# Mutations in an antibody Fv modelled against ThiS

The binding site on ThiS, a bacterial thiamine biosynthesis protein, poses a problem of mixed chemistry. Aliphatic and aromatic side chains lie among charged groups and exposed backbone, spread over helix, strands and glycine-rich loops. A binder must cover the nonpolar surface without leaving buried polar groups unpaired.

Target sequence: MKLTVKLIGPLIYEGGFSEKALTLPGPMTAGELSAYVKIDKKRPTIITRNGKAVAAGDQLKDGDRVVISHIYSGG

Starting Fv sequences: VH: EVQLVQSGAEVKKPGASVKVSCKASGYTFTYYSMHWVRQAPGQGLEWIGGIGLRNGYIVYRRKFQGRVTMTADTSTSTVYMELSSLRSEDTAVYYCARYDIRETFDVWGQGTLVTVSS VL: DVQVTQSPSSLSASVGDRVTITCRSSQSLSDEDIVNFASWYLHKPGKAPQLLIYEASRRASGVPDRFSGSGSGTDFTLTISSLQPEDFATYYCMQEFDTPWTFGQGTKVEIK

Predicted structure:
Amino acid sequence: MKLTVKLIGPLIYEGGFSEKALTLPGPMTAGELSAYVKIDKKRPTIITRNGKAVAAGDQLKDGDRVVISHIYSGG
Amino acid sequence: EVQLVQSGAEVKKPGASVKVSCKASGYTFTYYSMHWVRQAPGQGLEWIGGIGLRNGYIVYRRKFQGRVTMTADTSTSTVYMELSSLRSEDTAVYYCARYDIRETFDVWGQGTLVTVSS
Amino acid sequence: DVQVTQSPSSLSASVGDRVTITCRSSQSLSDEDIVNFASWYLHKPGKAPQLLIYEASRRASGVPDRFSGSGSGTDFTLTISSLQPEDFATYYCMQEFDTPWTFGQGTKVEIK
Repeated sequence: MKLTVKLIGPLIYEGGFSEKALTLPGPMTAGELSAYVKIDKKRPTIITRNGKAVAAGDQLKDGDRVVISHIYSGG
Repeated sequence: EVQLVQSGAEVKKPGASVKVSCKASGYTFTYYSMHWVRQAPGQGLEWIGGIGLRNGYIVYRRKFQGRVTMTADTSTSTVYMELSSLRSEDTAVYYCARYDIRETFDVWGQGTLVTVSS
Repeated sequence: DVQVTQSPSSLSASVGDRVTITCRSSQSLSDEDIVNFASWYLHKPGKAPQLLIYEASRRASGVPDRFSGSGSGTDFTLTISSLQPEDFATYYCMQEFDTPWTFGQGTKVEIK
């Protein structure tokens, strides 16, 4: 499965890239992709798929553009 | 106490290189990225680039690509910025600043004046 | 590159005045209108910059509560509710949404 991943802001220093085309070993959810690109699972994040927010359990598809950004915990 | 202490002021001729050090103390060095920001006389702040200290990931602002090199020595908790092929417009105060994903640039070094004159 | 423009470039005010500085970006600094990648810094001659506000509205540790930030998308504001003598400085906004990370041109606040 091939897709593009972009990391927003400071996450580029955690993941080691800004934007990257990936060939994945198989099907993945959004949360599995985040772990695959080495984003700490304890870090609160927002993941969008083709510009739309998704949950960690949502399935990704070939050709998707995935954007990951951190969020601050609420006050 | 968290501190970033930079090397002293430098005077250089055009075409030379300068290497500025930034020594960190009081925190876990590899948990943060380190960035360099400069301010030329009468100008605002300009981001030069940053280095991730856990994985060595580096981004340089394009205008400095090819002239700037950022390195780190984890055994001494020190980051270095080297700028080559100096020009008079590189005269500035150069700051290191650590990046905390939760608080952005929360700690800065004291600044290093680099003067480039013929 | 993301451009960030501050307004005004300078201002003069008296101790006790309310001061407002704005920052406009050439593209949204918000992700899903939840996370804002904008911060504010204070810079005095001869000193290192000091973080005031991060994520548009969160006050950094040790920063007095007279400083507040607001905004989302492309428009952000720093407010000093009651200007103090030590607030004479140049203020910068910065975006960290996309590299290169960029600062506004600065706003010089002079105390009358």

Binder residues are labelled heavy or light and numbered sequentially along each chain. All structures and changes in binding are computed predictions, unconfirmed by measurement. Each mutant is made from, and compared with, the best design so far, called the parent sequence.

## 1. Light D to K at position 98

Light D98, in CDR-L3, forms a salt bridge with target K6 and is changed to K. What follows for predicted binding is enhancement, and the mutation enters the parent sequence. Light K98 has no lasting contact with the target, so the contacts do not explain the gain.

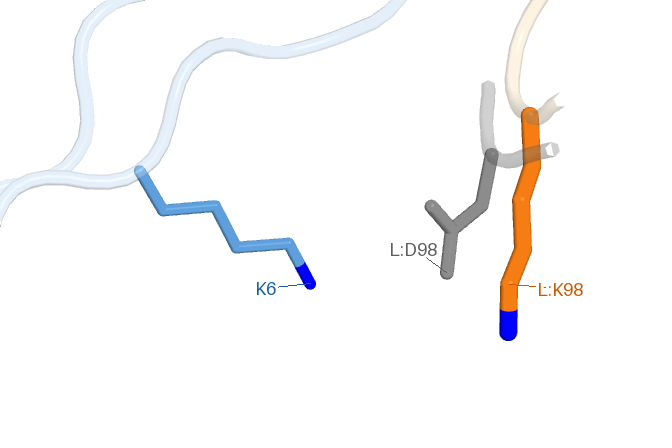
Light D to K at position 98 is shown with target K6, with the old side chain gray, the new one orange and the target residue blue. Here and below, any dashes link polar atoms that lie close in one sampled model; the text follows the consensus of the predictions, so the two can differ.

## 2. Heavy G to L at position 52

Heavy G52, in CDR-H2, only grazes target Y13. The L mutant is predicted to bind far less tightly than the parent sequence and is dropped. Its complex cannot be modelled reliably, although one possibility is that branched leucine fits poorly beside target Y13.

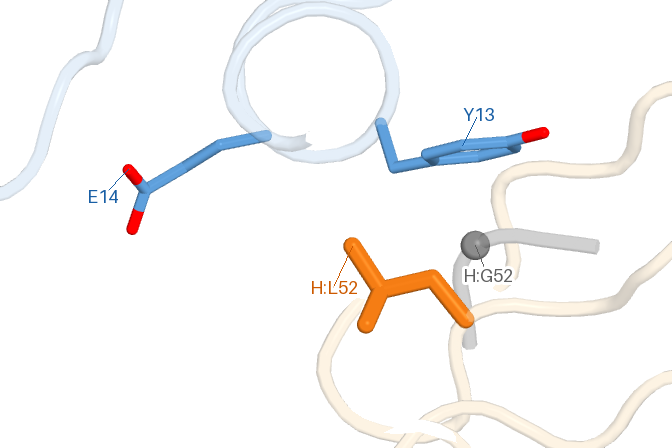
Heavy G to L at position 52 is shown with target Y13 and E14.

## 3. Heavy S to D at position 33

Heavy S33, in CDR-H1, rests against target Y13. Calculations indicate that D here strongly disfavors complex formation, so serine stays. No dependable binding orientation emerges. Stripping water from a carboxylate beside the aromatic ring may be too costly.

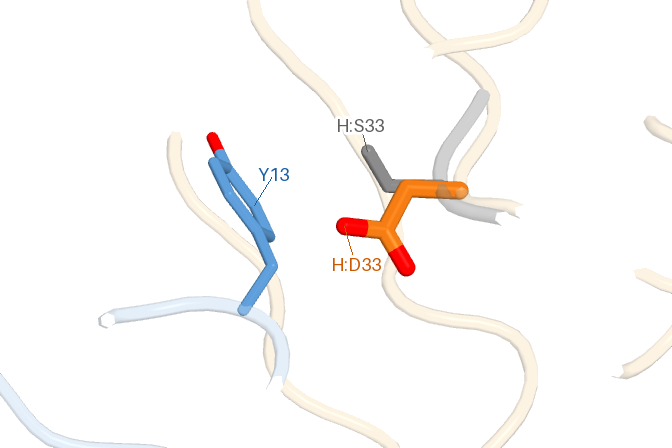
Heavy S to D at position 33, laid onto the earlier design's pose, is shown with target Y13.

## 4. Heavy G to Y at position 52

Tyrosine replaces heavy G52, the glycine that skims target Y13. In this mutant, predicted recognition of the target is much poorer, and the parent sequence stands. The binding geometry is uncertain; the rigid ring may, like leucine, be an awkward shape for this space.

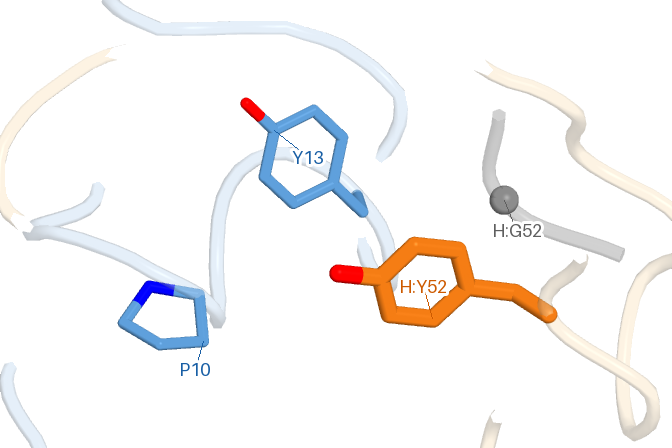
Heavy G to Y at position 52 is shown with target P10 and Y13.

## 5. Light R to H at position 58

Light R58, in CDR-L2, lies against target Y72. Were the binder to take on H here, the expected result would be essentially unchanged binding, so arginine stays. Histidine hardly reaches target Y72, suggesting that this packing contributes little.

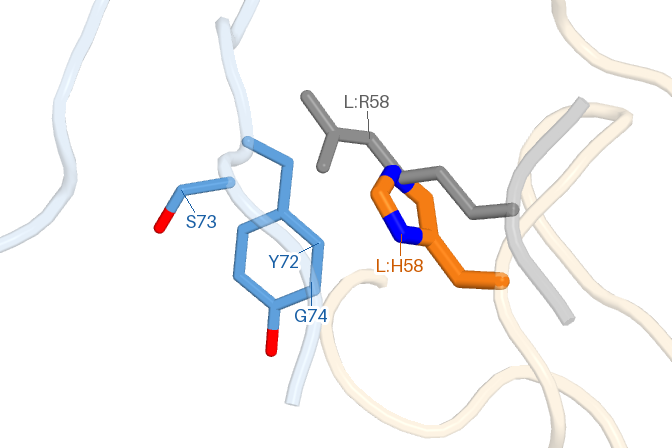
Light R to H at position 58 is shown with target Y72, S73 and G74.

## 6. Light D to F at position 31

Light D31, in CDR-L1, contacts target I8 in the parent sequence and is changed to F. A large enhancement of predicted binding follows, and the mutation is carried forward. The ring covers target I8, I46, T48, V67 and S69, all on strands. The likely benefit is that a largely nonpolar patch is now buried under a hydrophobic group, where a charged one sat before.

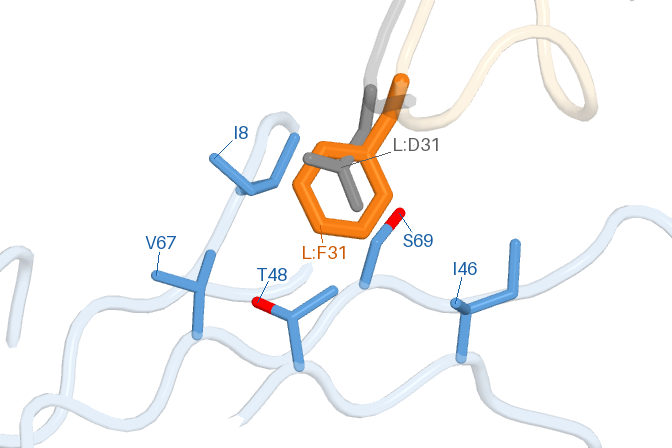
Light D to F at position 31 is shown with target I8, I46, T48, V67 and S69.

## 7. Heavy T to W at position 104

Heavy T104, in CDR-H3, sits against target Y72. The W mutant is predicted to bind less tightly and is set aside. Despite its size, tryptophan makes only glancing contact with that tyrosine. A backbone hydrogen bond from heavy I101 to target H70 disappears, while one from heavy G50 to target Y13 appears. The indole may be too bulky to settle where threonine does.

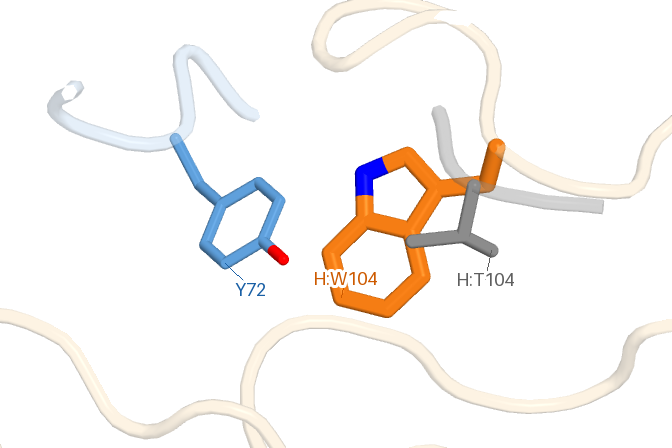
Heavy T to W at position 104 is shown with target Y72.

## 8. Light E to Y at position 55

Light E55, in CDR-L2, contacts target Y72. Calculations indicate that Y here is roughly neutral toward complex formation, and it is not kept. The new ring meets target H70 and Y72 and hydrogen-bonds to H70. Other contacts shift, and losses such as heavy V59 with target Y13 and light I34 with target I46 may offset the gains.

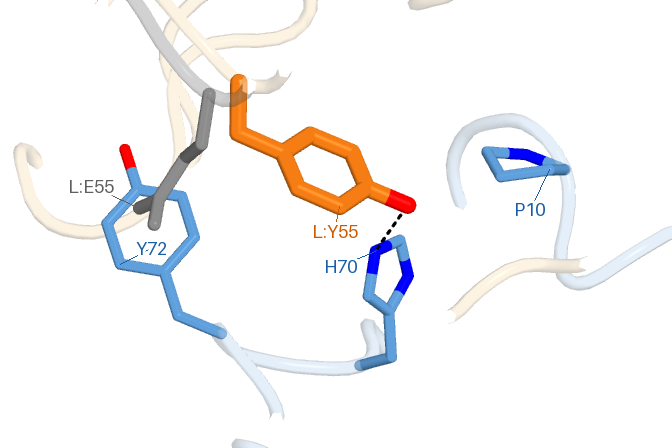
Light E to Y at position 55 is shown with target P10, H70 and Y72.

## 9. Light E to V at position 55

Valine replaces the same light E55 beside target Y72. Predicted recognition is intact but no better, so glutamate remains. Valine also touches target Y72, suggesting that quite different side chains can supply this contact and that the charge is dispensable.

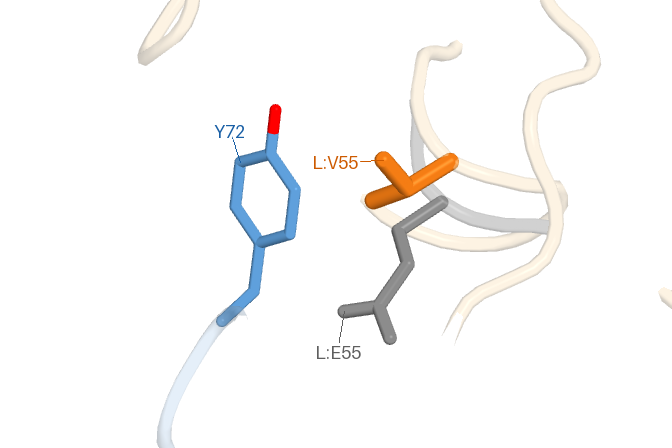
Light E to V at position 55 is shown with target Y72.

## 10. Heavy Y to K at position 57

Heavy Y57, in CDR-H2, spans target I12, Y13, G16 and F17, where the helix runs into a loop. Were it to become K, the expected result would be weaker binding, so tyrosine is retained. Lysine keeps only target Y13 and G16. Its narrow, charged side chain probably cannot replace a broad ring against the hydrophobic I12 and F17 of the target.

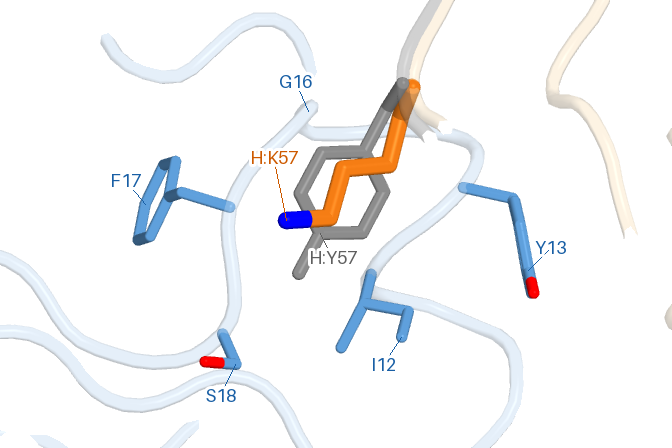
Heavy Y to K at position 57 is shown with target I12, Y13, G16, F17 and S18.

## 11. Light E to R at position 32

Light E32, in CDR-L1, leans on target T48 and is changed to R. There is no clear net effect on predicted binding, and the parent sequence stands. Arginine preserves that contact and hydrogen-bonds to the backbone of target G51, while neighboring light F31 loses touch with target T48. The position appears to accept either charge.

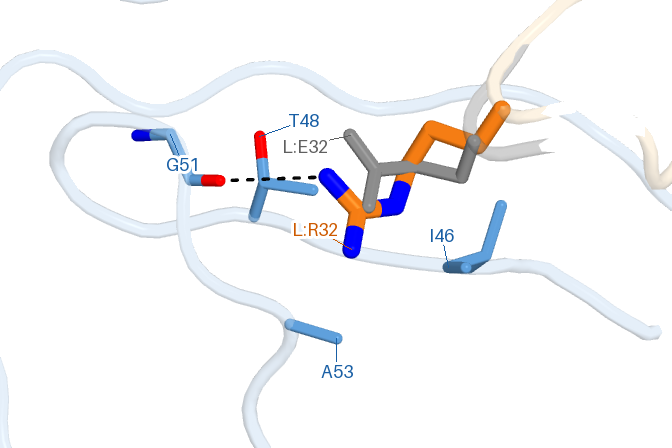
Light E to R at position 32 is shown with target I46, T48, G51 and A53.

## 12. Light R to I at position 58

In the current parent sequence, light R58 both touches target Y72 and hydrogen-bonds to its backbone. The I mutant is predicted to bind about as tightly and is not adopted. Isoleucine makes no persistent target contact. Together with the histidine result, this implies that the interface depends little on this arginine.

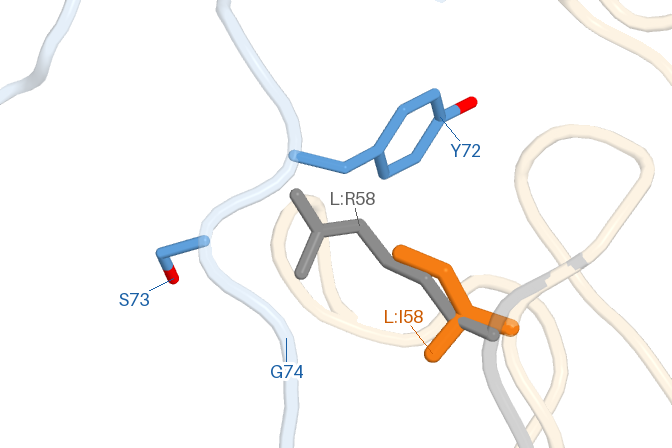
Light R to I at position 58 is shown with target Y72, S73 and G74.

## 13. Heavy G to E at position 52

Glutamate replaces heavy G52, which has only marginal contact with target Y13. Calculations indicate that the mutation is about neutral toward complex formation, so glycine stays. Heavy E52 packs against target Y13, while heavy S33 loses its contact there. Size alone therefore cannot explain the leucine and tyrosine results. Flexible glutamate may be able to turn its tip toward solvent.

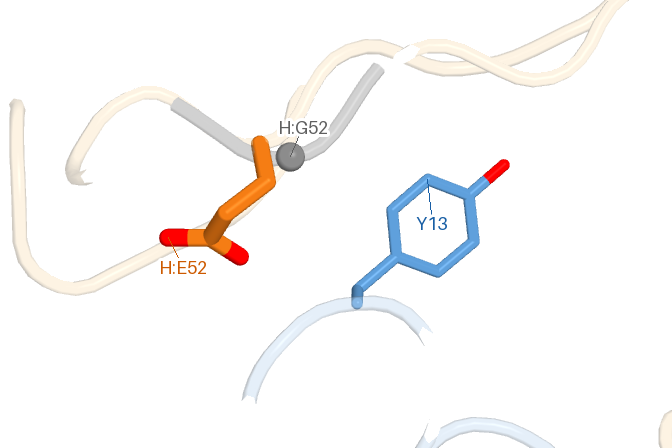
Heavy G to E at position 52 is shown with target Y13.

## 14. Heavy E to I at position 103

Heavy E103, in CDR-H3, has no stable partner on the target. In the I mutant, predicted recognition is better, and the mutation joins the parent sequence. Isoleucine lies against the target's C-terminal G74 and G75. Neighboring heavy R102 gains backbone-to-backbone hydrogen bonds with target S73 and G74, although light R58 stops packing against target Y72. A nonpolar side chain plausibly helps seat the tail for backbone pairing.

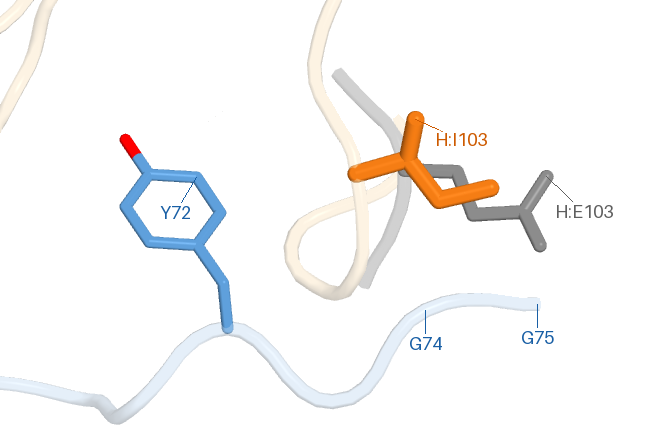
Heavy E to I at position 103 is shown with target Y72, G74 and G75.

## 15. Light V to I at position 35

Light V35, in CDR-L1, contacts target Y72 in the parent sequence. Were it to become I, binding would be expected to weaken, so valine stays. Isoleucine meets target H70 and I71 instead. Heavy R102 loses its backbone bonds to target S73 and G74, and heavy R54 its bond to the backbone of target E14. The extra carbon may nudge the tail out of alignment.

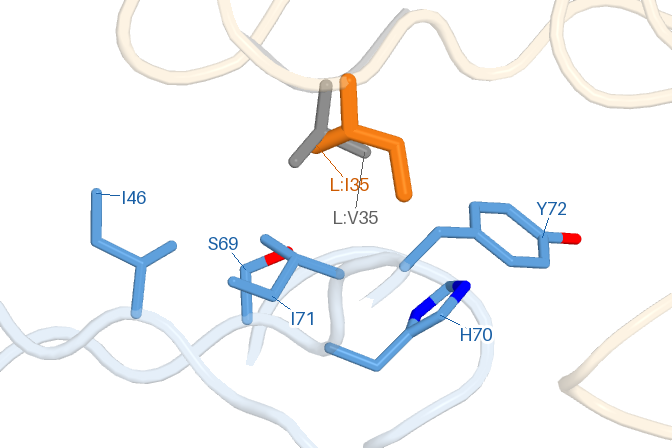
Light V to I at position 35 is shown with target I46, S69, H70, I71 and Y72.

## The resulting design

The best design carries light D to K at position 98, light D to F at position 31 and heavy E to I at position 103. Its predicted binding is far better than that of the starting Fv, and its interface is modelled with confidence.

Final sequences: VH: EVQLVQSGAEVKKPGASVKVSCKASGYTFTYYSMHWVRQAPGQGLEWIGGIGLRNGYIVYRRKFQGRVTMTADTSTSTVYMELSSLRSEDTAVYYCARYDIRITFDVWGQGTLVTVSS VL: DVQVTQSPSSLSASVGDRVTITCRSSQSLSFEDIVNFASWYLHKPGKAPQLLIYEASRRASGVPDRFSGSGSGTDFTLTISSLQPEDFATYYCMQEFKTPWTFGQGTKVEIK

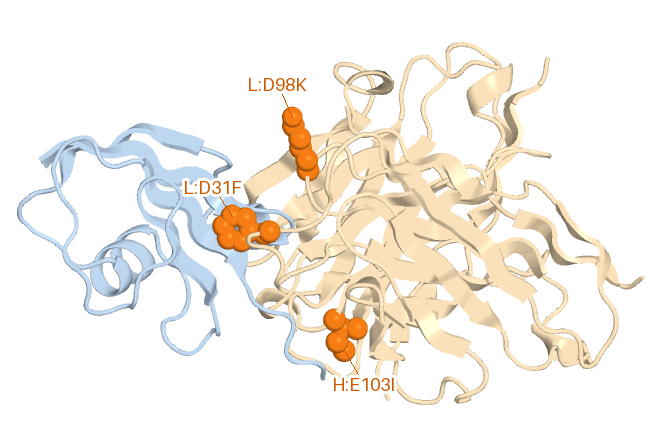
The final complex is shown with the target pale blue, the binder pale orange and side chains that differ from the start as orange spheres.

## What ThiS wants from a binder

The predictions favor nonpolar coverage of three regions: phenylalanine at light 31 on the target's strands, tyrosine at heavy 57 at the end of its helix, and isoleucine at heavy 103 along its tail. Beside target Y72, they favor the compact light V35 and heavy T104. Around target Y13, they favor small, uncharged heavy S33 and either glycine or glutamate at heavy 52. Heavy I101 and light F37, F97 and W101 also cover the stretch around target P10 in the model, although no mutant tests them.

Lysine is preferred to aspartate at light 98 for reasons the contacts leave open. Light 32, 55 and 58 tolerate the substitutions tried, and new hydrogen bonds at light 32 and 55 bring no predicted gain. The predictions argue against leucine or tyrosine at heavy 52, aspartate at heavy 33, lysine at heavy 57, and added bulk at heavy 104 or light 35.